A leucine presents its oily side chain on a strand of the cell shape determination protein CcmA, amid a site otherwise rich in polar and charged residues. CcmA is our target, and the binder is a nanobody.

Target sequence: MSIITAGTICEGKLRSPGSIRIEGRIVGEIVAAQTVSIGSSGEVEGNVSAKTVTVGGKVSGGVLAQEKLVFESKAVVRGDVRAAKLVIDEGALFDGKCIMSDSKGMPSQIGSEVKPDLRRPDQK

Starting nanobody: DVQLQESGGGLVQAGGSLRLSCAASGSSFPIIEMGWWRQAPGKEREFVARIGFFEPPVLADSVKGRFTISIDSAENTLALQMNRLKPEDTAVYYCFAEGMGDYWGQGTQVTVSS

The two are predicted to dock like this:
């Protein structure tokens, strides 16, 4: 389990074969094989992918939860999400599209609206 | 661990069409982007197209209007539809996926004859 503590600011890609707990601020991408948990003080600007994602703080970007996505009561999520199950606690704020899916890891396009492309075309 | 398997390559006359497919198997780790790159003999590998969960489809300028990238949800495969093929499209085409790491297929040969 990896923990990004409150007050930490990270810019880039964070990839873990396990689970990640976010209490700080991340600008970039988060990919975990198991769980990403964003605490009430956690902020993510970018994309989050895991089997299970629990949001207690702020996410501005996309969320892919292969199995389950939970928005806790103080969650603020702006962007598009994909999940097999979605649980939204009373008080959570979600502004975006939700696609319910049981697809196994294949990418699919969420929304046809253009977002800034942060990746270069010549990336391997 | 993710394994990628390309299919659909072959020999085709200029002006013709081919459809490449790529199936992903192995790990259940989320795949967040897939795409196609190609390499002609004696040249550097070049980007062709990509599609992802978080991004709209992007095609290289050299193939816009002729190639289309899509996900075939019925077959759960990545596809590249290549129309109005030219001899300069001759290359080995590689499937690419991004997830826990970067994954590449073994490649499929596309040969476009005059």
């Amino acid at each position: 389990m990896s923990i990004i503590t409150a007050g930490t600011i990270c810019e880039g890609k964070l990839r873990s074969p396990g689970s990640i707990r976010i209490e700080g601020r991340i600008v970039g991408e988060i990919v975990a094989a198991q769980t990403v948990s964003i605490g009430s003080s956690g902020e993510v600007e970018g994309n989050v992918s895991a089997k299970t994602v629990t949001v207690g703080g702020k996410v501005s970007g996309g969320v892919l939860a292969q199995e389950k996505l939970v928005f806790e009561s103080k969650a603020v999520v702006r962007g598009d999400v994909r999940a097999a199950k979605l649980v939204i606690d009373e008080g959570a704020l979600f502004d975006g599209k939700c696609i319910m899916s049981d697809s196994k890891g294949m990418p699919s396009q969420i929304g046809s609206e253009v977002k800034p492309d942060l990746r270069r075309p010549d990336q391997k | 661990d993710v394994q990628l398997q390309e299919s659909g390559g072959g020999l085709v006359q200029a002006g013709g069409s081919l459809r490449l497919s790529c199936a992903a198997s192995g790990s259940s780790f989320p795949i967040i982007e897939m795409g196609w790159w190609r390499q002609a003999p004696g040249k550097e590998r070049e980007f062709v197209a990509r599609i992802g969960f978080f991004e709209p489809p992007v095609l290289a300028d050299s193939v816009k209007g002729r190639f289309t990238i899509s996900i075939d949800s019925a077959e759960n495969t990545l596809a590249l539809q290549m129309n109005r093929l030219k001899p300069e499209d001759t290359a080995v085409y590689y499937c690419f996926a991004e997830g826990m790491g970067d994954y590449w297929g073994q490649g499929t040969q596309v040969t476009v004859s005059s």

Every structure and binding effect here is computed, not measured. Numbering runs sequentially along each chain, without an antibody scheme. Each nanobody mutant is compared with the reference, the best design so far, and CDR1, CDR2 and CDR3 are its binding loops.

Q: F53 in CDR2 and G101 in CDR3 have no assignable contacts, since the starting design cannot be placed reliably. Is F53L+G101Q better, worse, or the same for binding?

A: About the same, by prediction. The mutant's placement is also uncertain, and the starting design remains the reference.

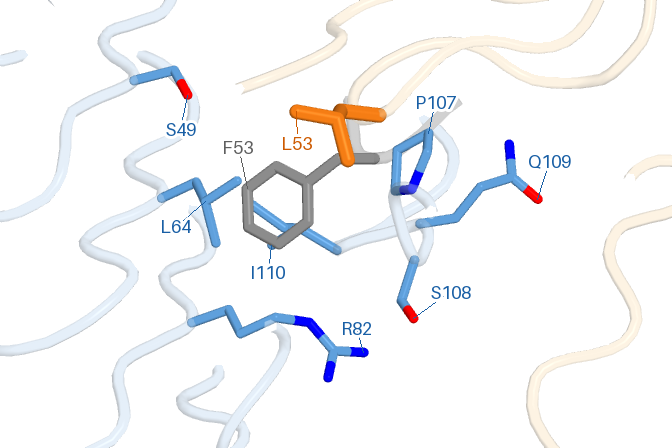
F53L near target L64, R82 and I110, with the old side chain gray, the new one orange and target residues blue. Here and below, any dashes link polar atoms that lie close in one sampled model; the discussion ignores those that don't recur across predictions.

Q: P30 in CDR1 and F96 in CDR3 likewise have no known partners. Is binding impaired by P30K+F96L?

A: Yes, predicted binding is impaired. No dependable structure explains why, and both mutations are dropped.

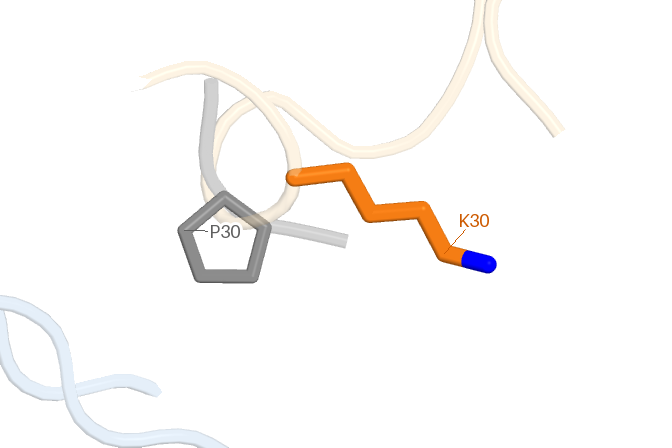
P30K, with the old binder laid onto the new pose and no target residue close enough to draw.

Q: The contacts of F29 in CDR1 and E55 in CDR2 are also undefined. Would F29A+E55Y hurt the binder's grip?

A: No, it is expected to improve it, and this mutant becomes the reference. A defined complex emerges: A29 rests against target A33, while Y55 hydrogen bonds to target E29 and makes a backbone hydrogen bond with target Q109. Alanine may fit where phenylalanine is too bulky, and tyrosine may relieve repulsion between two glutamates, but the credit cannot be divided.

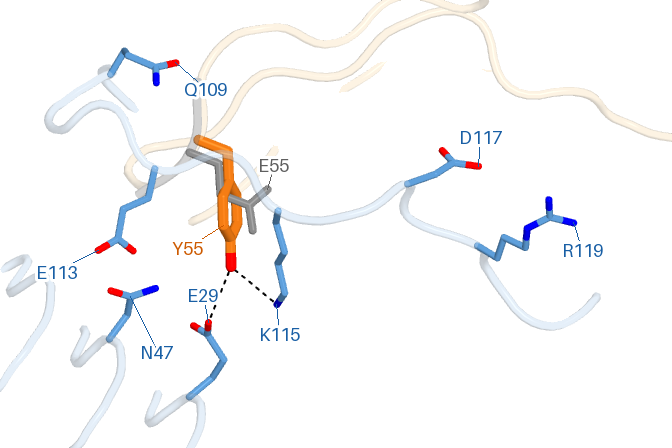
E55Y among target E29, N47, Q109 and K115.

Q: F53 nestles against target V63, L64, R82 and I110, pairing backbones with the last. Y55 bonds to target E29 and Q109, F96 grazes target R120, and D102 in CDR3 forms a salt bridge with target R15. Is this binder improved by F53M+Y55H+F96Y+D102V?

A: It appears not; predicted binding worsens, and the placement becomes uncertain. Valine cannot keep the salt bridge, though any of the four mutations could contribute.

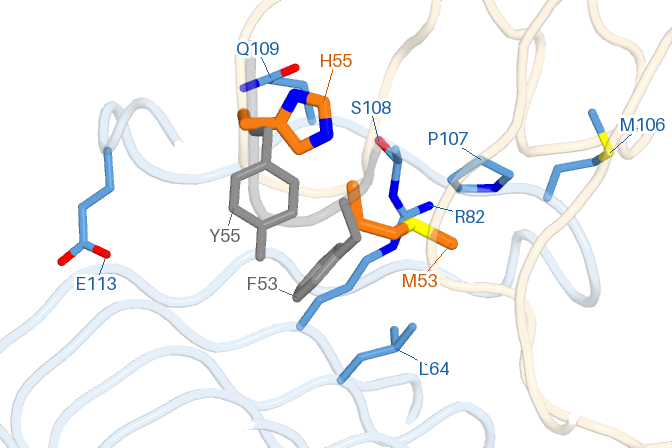
F53M+Y55H laid onto the reference pose, near target L64, R82 and Q109.

Q: S27 in CDR1 has no lasting contact with the target. Can you tell whether S27N is better, worse, or the same?

A: About the same in the model, so S27 stays. N27 only brushes target G105. Elsewhere, binder E33 gains a salt bridge with target R119, but binder R50 sits near that same positive charge, and Y55 loses its backbone bond to target Q109. These shifts may cancel.

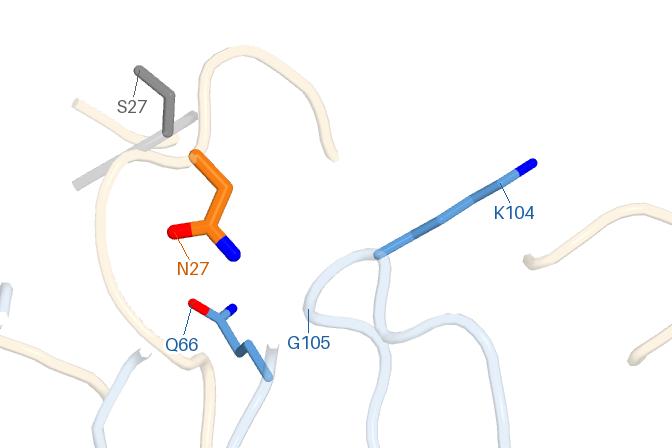
S27N beside target Q66, K104 and G105.

Q: S27 lacks a steady partner, F53 covers the patch around target L64, and F96 and G101 skim target R120 and R15, respectively. Is binding impaired by S27A+F53I+F96Y+G101R?

A: Yes, computed binding is impaired, with no clear arrangement of the complex. Isoleucine may cover the patch less well than a flat ring, and R101 may repel target R15.

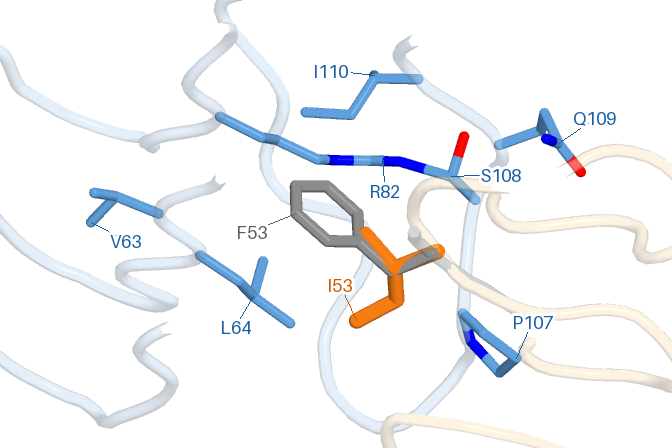
F53I laid onto the reference pose, near target V63, L64, R82 and I110.

Q: P30 sits against target S49, A50 and Q66, and Y55 hydrogen bonds to target E29 and Q109. Would P30D+Y55Q hurt the grip?

A: Yes, it is predicted to weaken binding greatly. New contacts cannot be assigned. Putting a charge into proline's snug site is plausibly costly, and glutamine may lack tyrosine's reach.

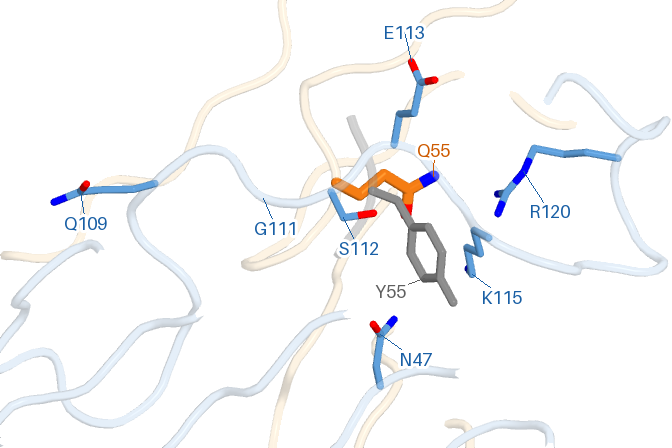
Y55Q among target N47, Q109, E113 and K115.

Q: S28 in CDR1 lightly touches target A33 and K51, while F53 lies on target V63, L64, R82 and I110. Is the binder improved by S28F+F53Q?

A: It appears not; modelled binding worsens and the pose is unresolved. Polar glutamine probably suits this largely hydrophobic patch poorly, although added bulk at position 28 could also matter.

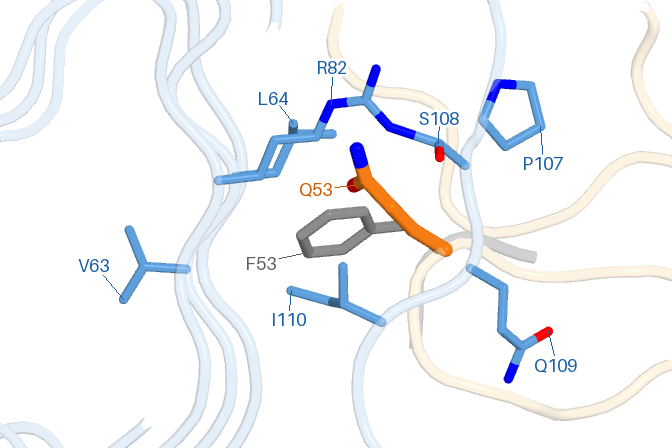
F53Q laid onto the reference pose, beside target V63, L64, R82 and I110.

Q: I31 in CDR1 leans on target G105. Is I31Q better, worse, or the same as the reference?

A: Worse, the prediction says, and here a single mutation is responsible. No trustworthy pose results, but glycine leaves the target backbone exposed, and isoleucine may cover it better than a flexible, polar side chain does.

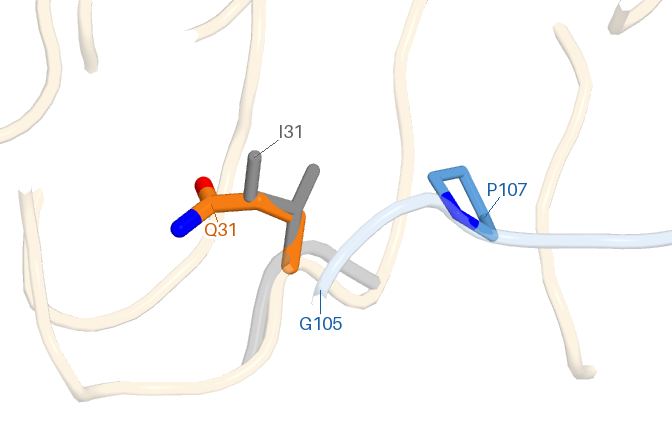
I31Q beside target G105 and P107.

Q: F54 in CDR2 lies against target N47 and G62. Is binding impaired by F54I?

A: Yes, severely, according to the model, which no longer settles on a placement. Both side chains are hydrophobic, so shape is the likely issue: a flat ring can lie over a strand glycine in a way that branched isoleucine cannot.

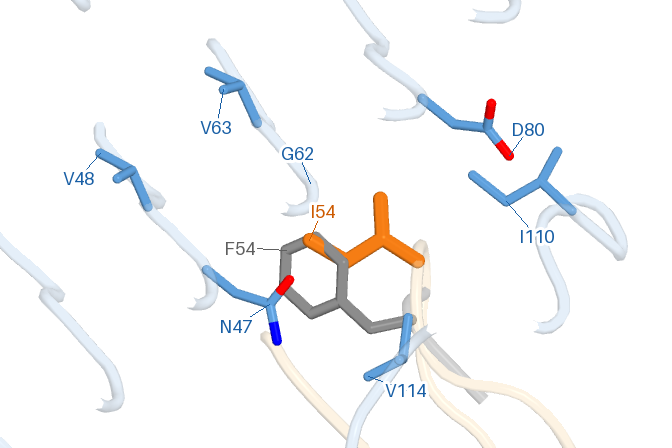
F54I among target N47, G62, V63 and D80.

Q: F53 occupies the patch around target L64, and P56 in CDR2 just reaches target Q109. Would F53I+P56R hurt the grip?

A: Yes, binding is expected to weaken, and the contacts become unclear. F53I again appears in a weaker mutant, but losing proline might also loosen the loop.

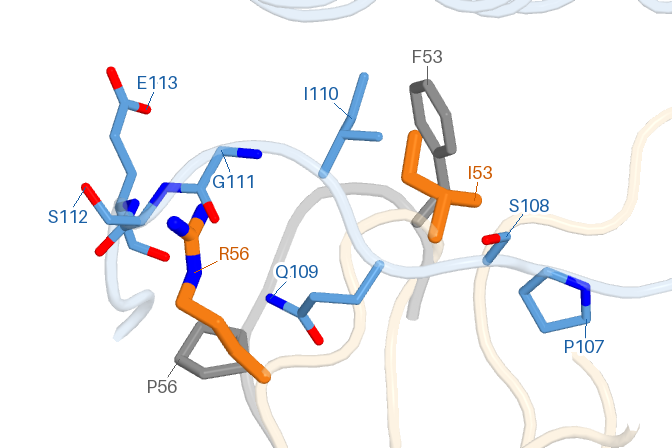
F53I+P56R laid onto the reference pose, along target P107 through E113.

Q: S28 grazes target A33 and K51, and F54 covers target N47 and G62. Is the binder improved by S28F+F54M?

A: It appears not; computed binding worsens, without a reliable pose. Alongside F54I, this suggests that position 54 needs its ring, though S28F may share the blame.

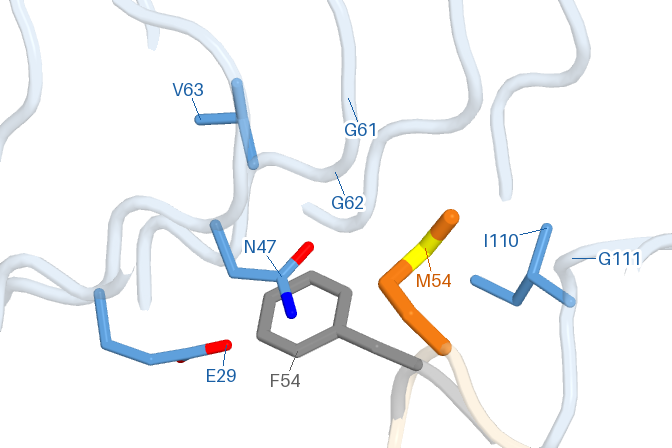
F54M near target N47, G61, G62 and V63.

Q: S27 has no steady contact, S28 skims target A33 and K51, I31 meets target G105, and F53 rests around target L64. Is S27Y+S28A+I31M+F53Y better, worse, or the same?

A: Far worse, by prediction. Three mutations close together may distort CDR1, but with no credible complex to inspect, the cause stays open.

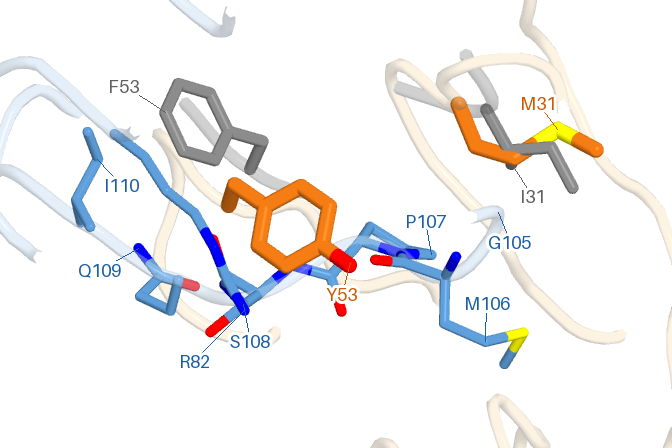
I31M+F53Y laid onto the reference pose, near target R82, G105, P107 and I110.

Q: M100 in CDR3 spreads across target R15, S16, P17, V31, A32 and A33. Is binding impaired by M100V?

A: Not at all; predicted binding is enhanced, and this mutant becomes the reference. V100 sits against target S16, V31, A32 and A33. Compact valine may match these small side chains while giving up less freedom of movement than methionine does on binding.

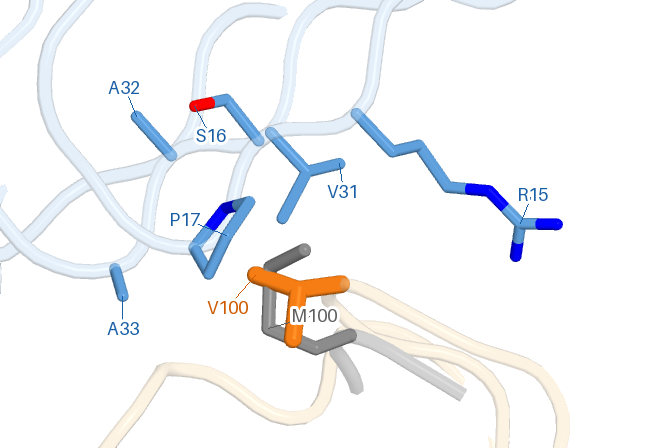
M100V among target R15, S16, P17, V31, A32 and A33.

Q: In this reference, S28 hydrogen bonds to target K51. Would S28D hurt the grip?

A: No, modelled binding holds roughly steady, and the reference is unchanged. D28 presses against target K51 and forms a salt bridge with it. Trading a hydrogen bond for a charge pair may gain little, because both charges must shed some water.

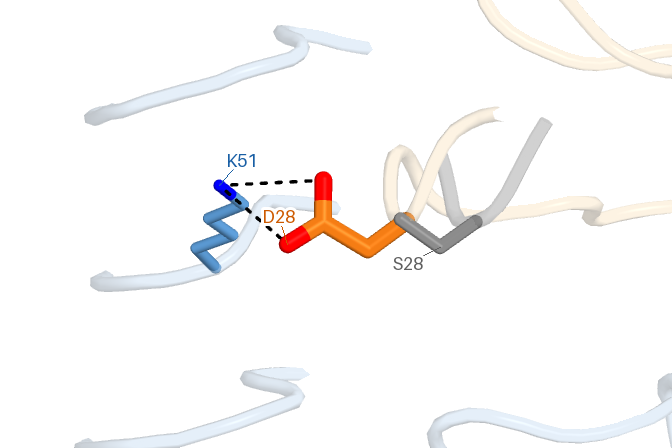
S28D beside target K51.

Q: F53 now contacts target L64, R82, P107 and I110, while V58 in CDR2 has no regular partner. Is the binder improved by F53Y+V58K?

A: It appears so in the prediction, and both mutations carry forward. Y53 keeps those neighbors, adds target S108, hydrogen bonds to the backbone of target S103 and pairs backbones with target I110. K58 bonds to the backbone of target R119. Binder E33 gains a salt bridge with target R119 while nearing the like charge of target D117, binder W37 meets target D122, and binder N76 loses its packing with target M106.

Tyrosine plausibly helps by keeping the ring and adding a hydroxyl, though K58 could be responsible instead. Either way, the earlier loss with F53Y does not rule out tyrosine here.

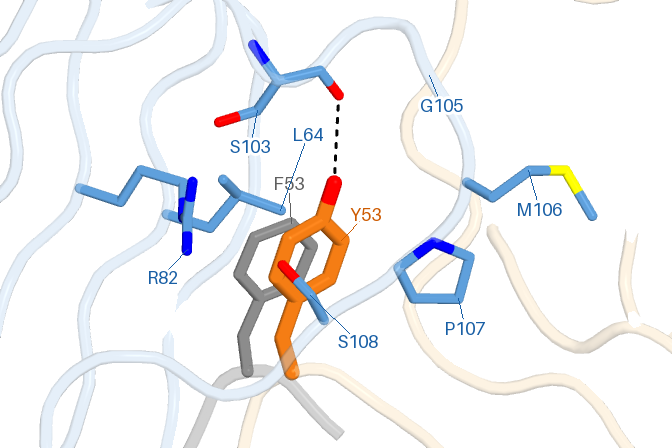
F53Y among target L64, R82, S103, P107 and S108.

Q: S28 hydrogen bonds to target K51, and M34 in CDR1 rests on target M106 and P107. G52 in CDR2 brushes target P107, S108 and Q109, and G101 grazes target R15. Is S28D+M34V+G52R+G101Y better, worse, or the same?

A: Better, as computed, making it the new reference. D28 makes a backbone hydrogen bond with target Q66, V34 keeps methionine's partners, and Y101 lightly touches target R15 and P17. R52 forms a salt bridge with target E29 and lies against target R119 despite their like charges. Binder I51 gains contact with target Q109, and binder F54 with target L64 and D80, while Y53 lets go of target I110. Binder E33 is no longer close to target D117.

The new salt bridge is an appealing explanation, especially as S28D alone changes little, but no mutant isolates G52R.

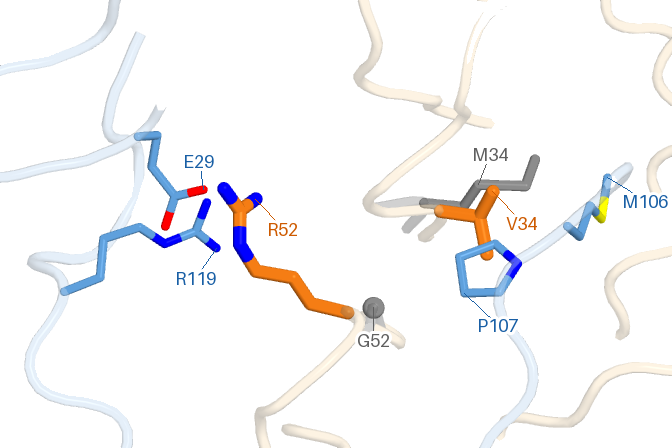
M34V+G52R near target E29, M106, P107 and R119.

The best design overall carries S28D+F29A+M34V+G52R+F53Y+E55Y+V58K+M100V+G101Y. It is predicted to bind far better than the start, with a confidently modelled interface.

Final nanobody: DVQLQESGGGLVQAGGSLRLSCAASGSDAPIIEVGWWRQAPGKEREFVARIRYFYPPKLADSVKGRFTISIDSAENTLALQMNRLKPEDTAVYYCFAEGVYDYWGQGTQVTVSS

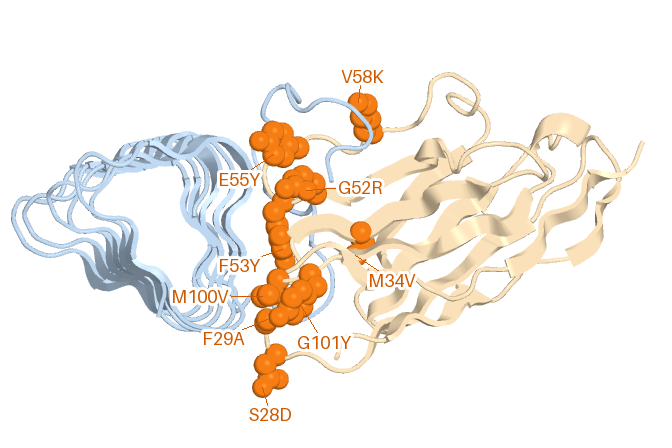
The whole final complex, with the target pale blue, the binder pale orange and side chains that differ from the start as orange spheres.

Against this target, the predictions favor an aromatic CDR2: Y53 against target L64, R82 and P107, F54 over target N47, G62 and L64, and Y55 along target K115 to D117. They favor compact nonpolar residues elsewhere, with A29 and V100 at target A33, P30 at target S49 and A50, and V34 at target M106 and P107. Complementary charges complete the modelled interface. Binder R52 pairs with target E29, binder R50 with target D117, binder E33 and E98 with target R119, and binder E98 and D102 with target R15.

The clearest things to avoid are F54I and I31Q, each of which weakens predicted binding alone. Combined mutations also caution, less firmly, against removing the ring at binder position 53 or 55, or placing a charge at 30 or phenylalanine at 28. Small polar swaps at 27 and 28 are tolerated, but alone they bring no predicted gain, even when they add a salt bridge.